Interviewer: What surface of the target does this binder cover?

Designer: A mostly helical patch on CbiX, a cobalamin biosynthesis protein from Betaproteobacteria. It combines several acidic side chains with leucines, an alanine and a neighbouring loop. The binder is a helical minibinder of 69 residues. Every structure and outcome here is computed, and none rests on measured binding.

Interviewer: The target sequence is: MNAILFFCHGSRDPQWRVPFEQILADFRSMHVTKLAELAFLEFMTPEFDPAVESLITQGATSIRVIPLFLAQGAHTRRDLGDLLEAASLTHPNVRFSVAPAIGEIDSIRSAISSWVAGQV

The starting binder is: QHAREEAEAEARKAEILRYLRRLLGDSRFYRAIERLANRMEPRNFVRLYERLRRRGVSPEEMGERLRRQ

The first step is Arg51→Leu/Leu66→Gln. What do those binder residues touch?

Designer: Arg51, in helix 3, forms a salt bridge with target Asp49 and a hydrogen bond with Thr90. Leu66, in helix 4, rests against target Leu89. The pair is predicted to weaken binding greatly, leaving no reliable binding mode. Lost polar bonds or a polar amide beside leucine could each be responsible.

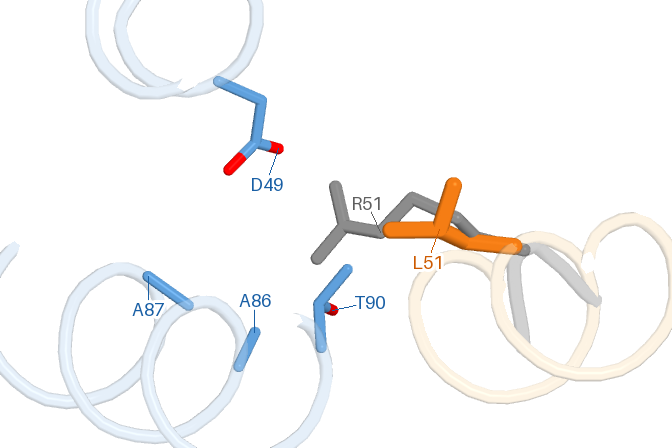
Arg51→Leu overlaid on the earlier pose, with the old side chain gray, the new one orange, and target Asp49, Ala86, Ala87 and Thr90 blue. Throughout, dashed lines are the polar contacts of just the one model drawn; only those that persist from model to model count as bonds in the text.

Interviewer: What about Arg39→Pro/Arg55→His?

Designer: Arg39, in helix 2, pairs with target Glu85, while Arg55, in helix 3, pairs with target Glu53 and leans on Thr90. Predicted binding is much weaker, and the binder's placement becomes uncertain. Both salt bridges are probably lost, and proline may also distort the helix.

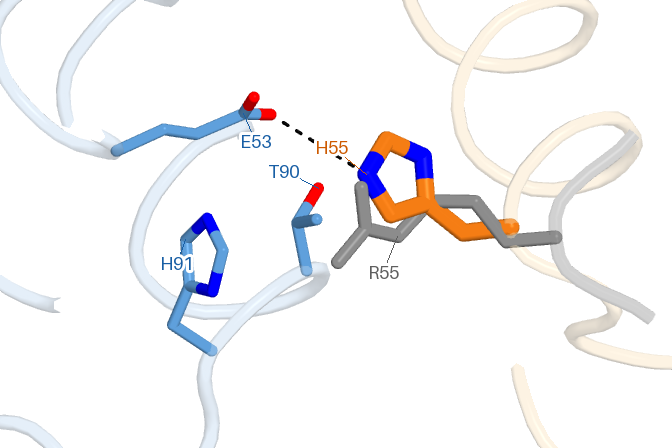
Arg55→His beside target Glu53, Thr90 and His91.

Interviewer: And Leu52→Val alone?

Designer: Leu52, in helix 3, lies against target Thr90. Valine is predicted to weaken binding sharply, with no dependable complex. Being shorter and branched near the backbone, it may neither reach as far nor suit the helix as well.

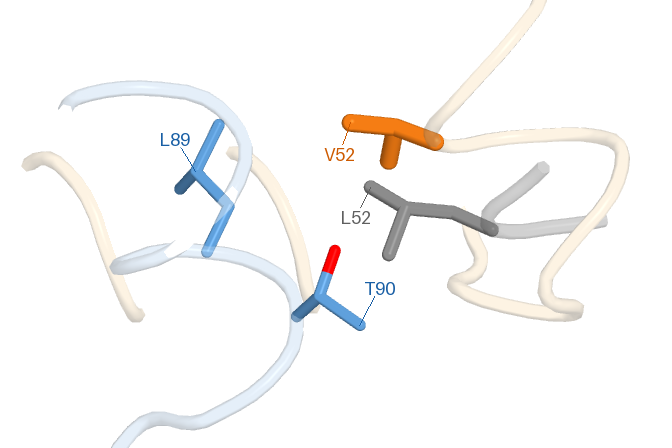
Leu52→Val near target Leu89 and Thr90.

Interviewer: How does Arg43→Lys fare?

Designer: Arg43, in helix 3, has no consistent target partner here. The substitution is predicted to weaken binding. Lysine finds no partner either, so the contacts don't explain it.

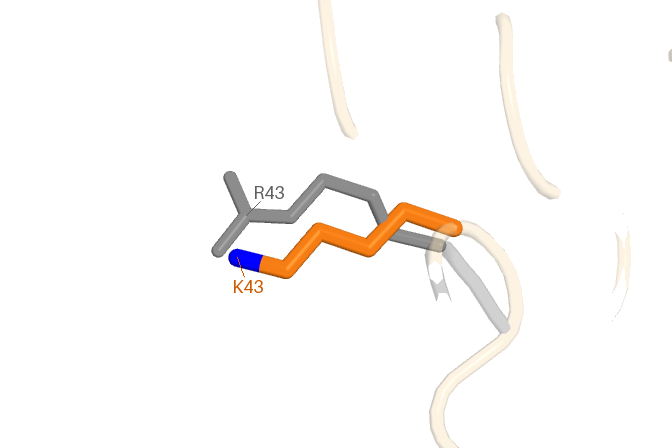
Arg43→Lys, with no target residue close enough to draw.

Interviewer: What happens with Leu52→Ile/Arg55→His?

Designer: Both original residues touch target Thr90, and Arg55 also bridges to target Glu53. A large weakening is predicted, without a clear docking position. Isoleucine's different branching may fit poorly, or the mostly neutral histidine may fail to replace the salt bridge.

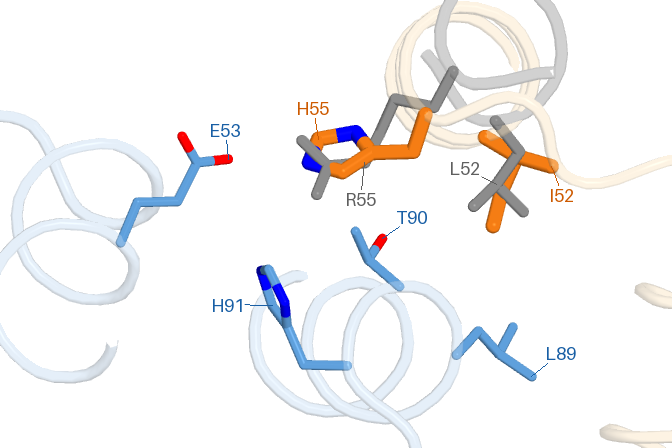
Leu52→Ile/Arg55→His with target Glu53, Leu89, Thr90 and His91.

Interviewer: And Arg39→Gln/Arg65→Leu?

Designer: Arg39 has its bridge to target Glu85. Arg65, in helix 4, hydrogen-bonds to the backbone of target Leu89 and lies against that residue and Pro92. This step is predicted to weaken binding severely, and no trustworthy arrangement emerges. Losing either arginine's polar bond could matter. The starting design is still the current lead.

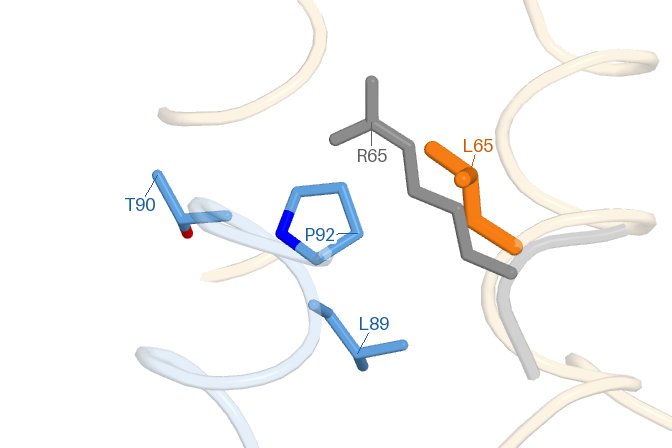
Arg65→Leu overlaid on the earlier pose, near target Leu89, Thr90 and Pro92.

Interviewer: What about Glu41→Gln/Arg51→Ser?

Designer: Glu41, in the loop before helix 3, lies along target Arg78, forms a salt bridge with it, and makes a backbone hydrogen bond to target Asp82. Arg51 engages target Asp49 and Thr90. The pair is predicted to strengthen binding and becomes the current lead.

Gln41 gives up the salt bridge, keeps the other contacts and adds hydrogen bonds to target Asp79 and Asp82. Ser51 has no lasting contact, and binder Gln69 leaves target Leu89. A neutral amide plausibly suits those aspartates better than another negative charge, though neither substitution appears alone.

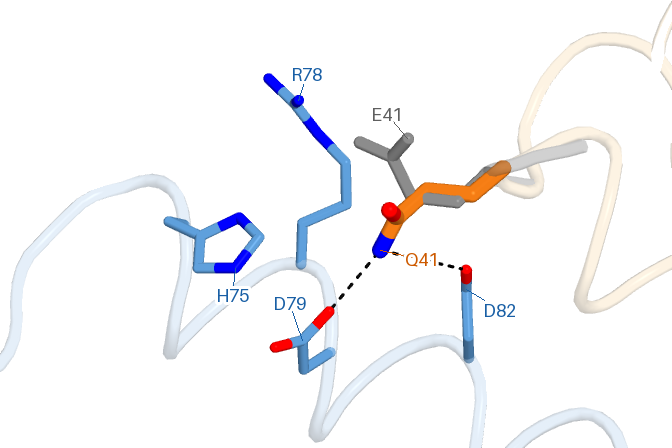
Glu41→Gln among target His75, Arg78, Asp79 and Asp82.

Interviewer: On that background, what does Leu36→Tyr/Asn44→Thr do?

Designer: Leu36, in helix 2, sits against target Glu85 and Leu89. Asn44, in helix 3, touches and hydrogen-bonds to target Asp82. Binding is predicted to weaken greatly, with the complex unresolved. Tyrosine may be too bulky at 36, or threonine may miss the aspartate.

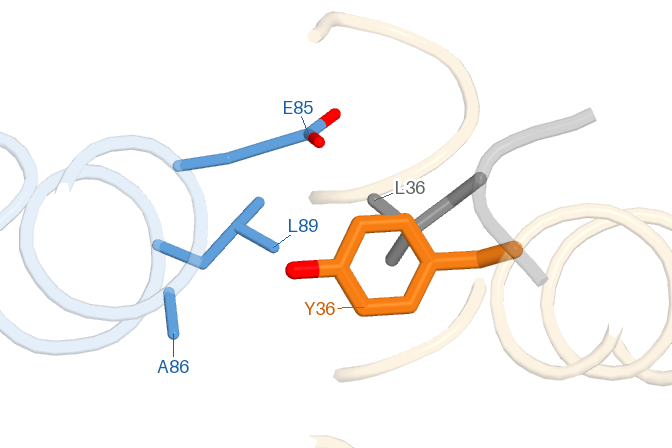
Leu36→Tyr beside target Glu85, Ala86 and Leu89.

Interviewer: And Met40→Ile/Leu52→Lys?

Designer: Met40, in the loop, rests on target Asp82, and Leu52 now touches target Leu89 as well as Thr90. The prediction is far weaker binding and no settled orientation. Burying lysine's charge could be costly, and isoleucine might constrain the loop.

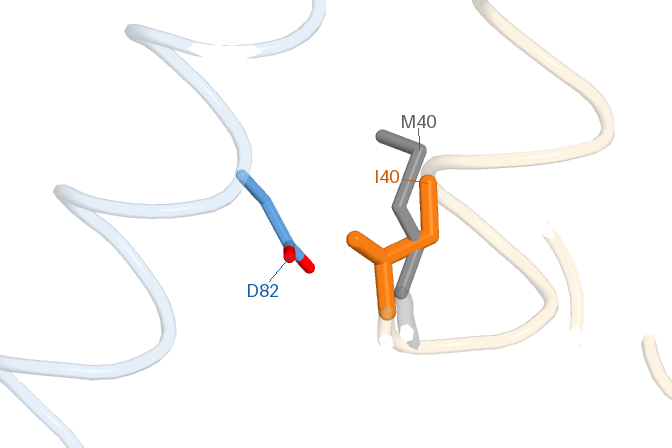
Met40→Ile overlaid on the earlier pose, beside target Asp82.

Interviewer: How about Met40→His/Leu48→Glu?

Designer: Met40 meets target Asp82, while Leu48, in helix 3, covers target Ala86. Together the substitutions are predicted to weaken binding sharply, and the binder cannot be placed reliably. Glutamate seems ill suited to a nonpolar spot amid acidic residues, although histidine may contribute.

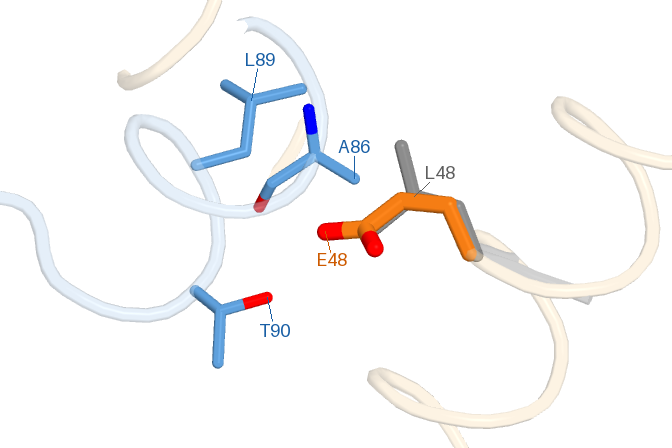
Leu48→Glu overlaid on the earlier pose, near target Ala86, Leu89 and Thr90.

Interviewer: What comes of Leu36→Glu/Met62→Thr?

Designer: Leu36 contacts target Glu85 and Leu89, and Met62, in helix 4, only grazes that leucine. Predicted binding weakens greatly, with no convincing complex. The new glutamate may repel target Glu85, and both changes remove nonpolar surface.

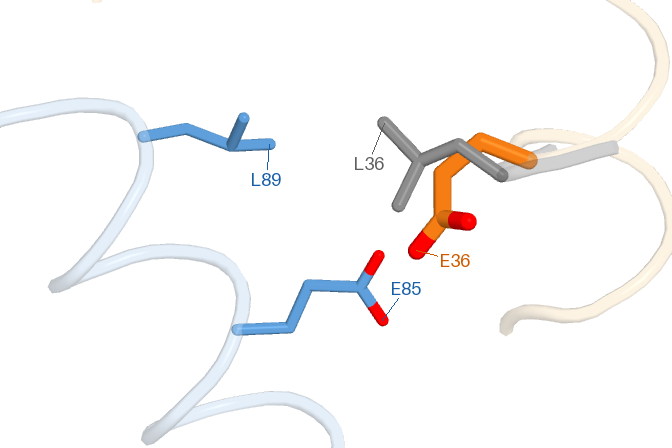
Leu36→Glu beside target Glu85 and Leu89.

Interviewer: And Leu52→Tyr?

Designer: Leu52 sits against target Leu89 and Thr90. Tyrosine alone is predicted to weaken binding severely, leaving the docking uncertain. Since the smaller valine also fares badly, this site probably needs leucine's particular shape.

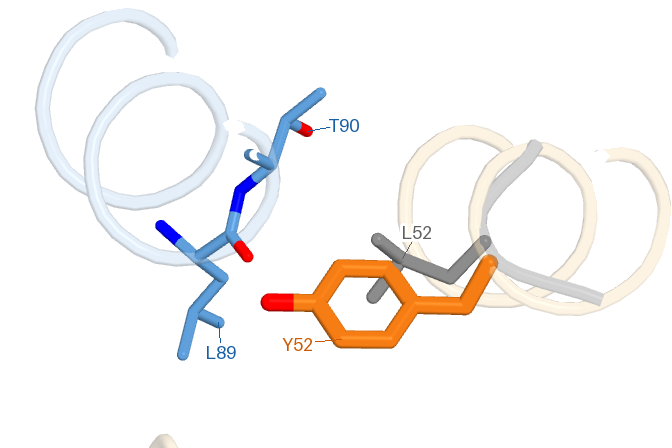
Leu52→Tyr overlaid on the earlier pose, by target Leu89 and Thr90.

Interviewer: What does Leu66→Phe do?

Designer: Leu66 touches target Leu89, and replacing it this way is predicted to weaken binding greatly. Phenylalanine still reaches that leucine, but binder Leu52 and Arg65 stop resting against it. Binder Gln69 regains it, and binder Met40 picks up target Ala86. The ring may crowd its neighbours into a poorer fit despite those new contacts.

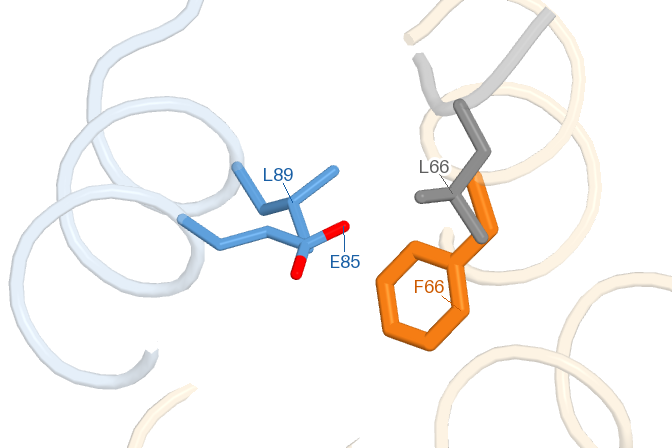
Leu66→Phe with target Glu85 and Leu89.

Interviewer: And Asn44→Tyr?

Designer: Asn44 touches target Asp82 and hydrogen-bonds to it. Tyrosine is predicted to strengthen binding, so it joins the current lead. The hydrogen bond goes, but the ring spreads over target Asp79, Asp82 and Leu83. Elsewhere in the binder, Met40 gains target Glu85, Arg47 bridges to target Asp49, and Leu48 replaces Leu52 against target Leu89. Broader packing and a slightly reseated interface likely outweigh the lost bond.

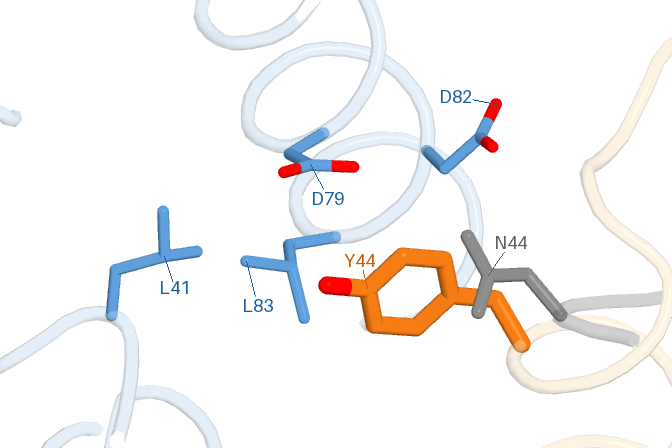
Asn44→Tyr among target Leu41, Asp79, Asp82 and Leu83.

Interviewer: What about Arg43→Lys/Glu60→Arg?

Designer: In the current lead, Arg43 forms a salt bridge with target Asp79, while Glu60, in helix 4, has no regular target partner. Predicted binding is essentially unchanged, and the pair is not kept. Lys43 just brushes the aspartate and Arg60 makes no stable contact. Perhaps the bridge adds little, or the two effects cancel.

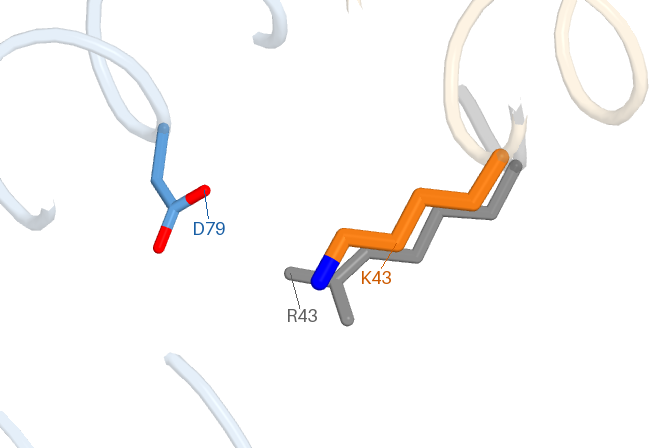
Arg43→Lys beside target Asp79.

Interviewer: How does Glu8→Arg/Arg43→Lys/Met62→Phe/Leu66→Ile fare?

Designer: Glu8, in helix 1, and Met62 have no persistent target contact at this point. Arg43 pairs with target Asp79, and Leu66 meets target Leu89. The combination is predicted to strengthen binding, and all four carry forward.

Arg8 has no firm partner, and Lys43 only skims target Asp79. Ile66 keeps the contact with target Leu89, which Phe62 touches lightly. Packing around that leucine may improve, but the contacts change little and no single substitution can take the credit.

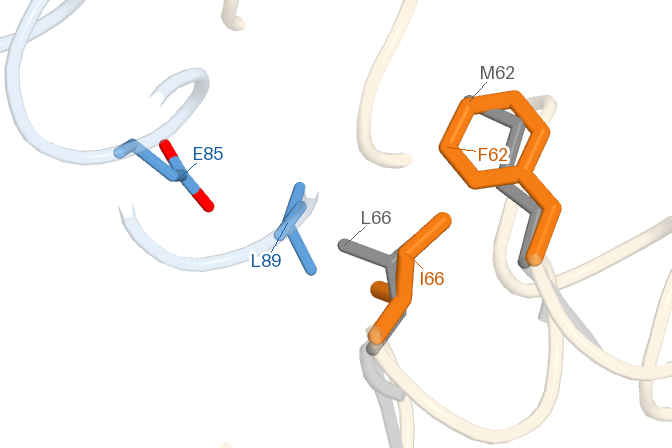
Met62→Phe/Leu66→Ile near target Glu85 and Leu89.

Interviewer: And Leu36→Tyr/Gln41→Ser/Tyr44→Thr/Phe62→Trp?

Designer: Leu36 lies on target Glu85 and Leu89, with Phe62 grazing the latter. Gln41 and Tyr44 together cover target Arg78, Asp79, Asp82 and Leu83. This step is predicted to weaken binding sharply, with no reliable fit. The smaller residues may forfeit hydrogen bonds and packing, while the larger ones may crowd target Leu89.

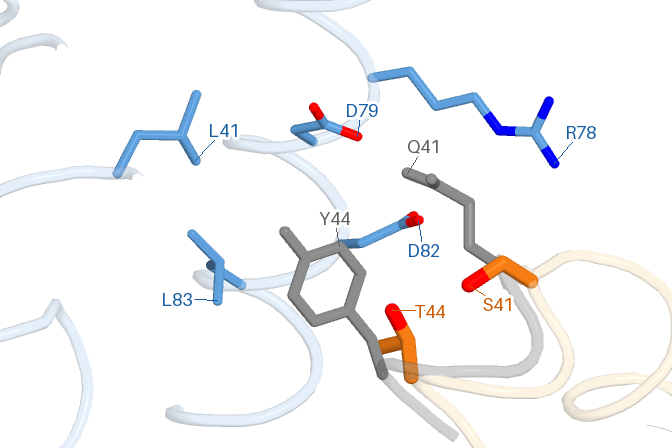
Gln41→Ser/Tyr44→Thr with target Leu41, Arg78, Asp79, Asp82 and Leu83.

Interviewer: What about Lys43→Arg/Arg47→Trp/Leu52→Val/Arg65→Glu?

Designer: In helix 3, Lys43 brushes target Asp79, Arg47 pairs with target Asp49, and Leu52 touches target Thr90. Arg65 holds target Leu89 and Pro92. Much weaker binding is predicted, and the placement is unclear. Valine is already harmful alone in the starting design, and neither tryptophan nor glutamate is likely to replace an arginine's polar bonds.

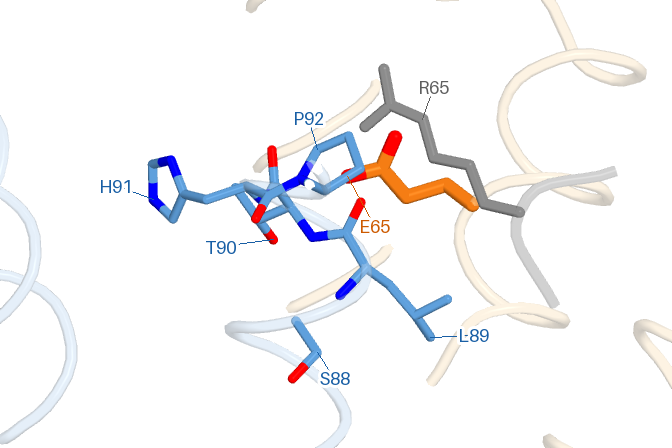
Arg65→Glu overlaid on the earlier pose, along target Ser88 to Pro92.

Interviewer: Which design comes out best overall?

Designer: The one carrying Glu8→Arg/Glu41→Gln/Arg43→Lys/Asn44→Tyr/Arg51→Ser/Met62→Phe/Leu66→Ile. It is predicted to bind far more strongly than the start, with a confidently modelled interface.

Its sequence is: QHAREEARAEARKAEILRYLRRLLGDSRFYRAIERLANRMQPKYFVRLYESLRRRGVSPEEFGERIRRQ

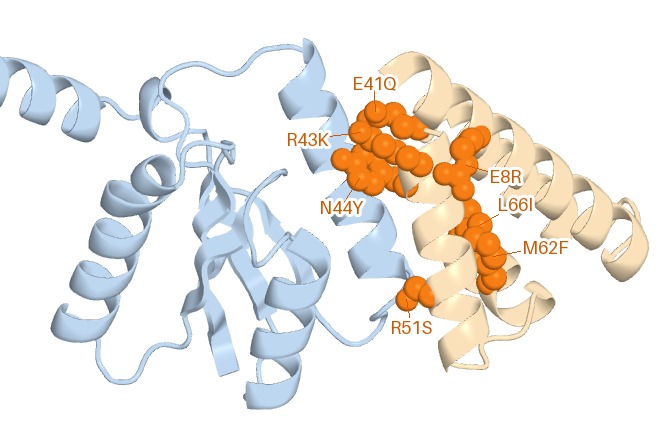
The final complex, with the target pale blue, the binder pale orange and side chains that differ from the start as orange spheres.

Interviewer: So what does this target want from a binder?

Designer: Around target Asp79 and Asp82, the predictions favor a neutral hydrogen-bonding side chain at binder position 41 and a tyrosine at 44 that also reaches target Leu83. Only the tyrosine's benefit is isolated. Around target Ala86, Leu89 and Thr90, they favor closely fitting aliphatic side chains: leucines at binder positions 36, 48 and 52, and isoleucine or leucine at 66.

They also favor keeping binder Arg39, Arg47 and Arg55 opposite target Glu85, Asp49 and Glu53, and binder Arg65 at the backbone of target Leu89, though that evidence comes from combined substitutions. The original salt bridges from binder positions 41 and 51 appear dispensable. The things to avoid are aromatic rings at 52 or 66, valine at 52 and, less certainly, charges at 36, 48 or 52.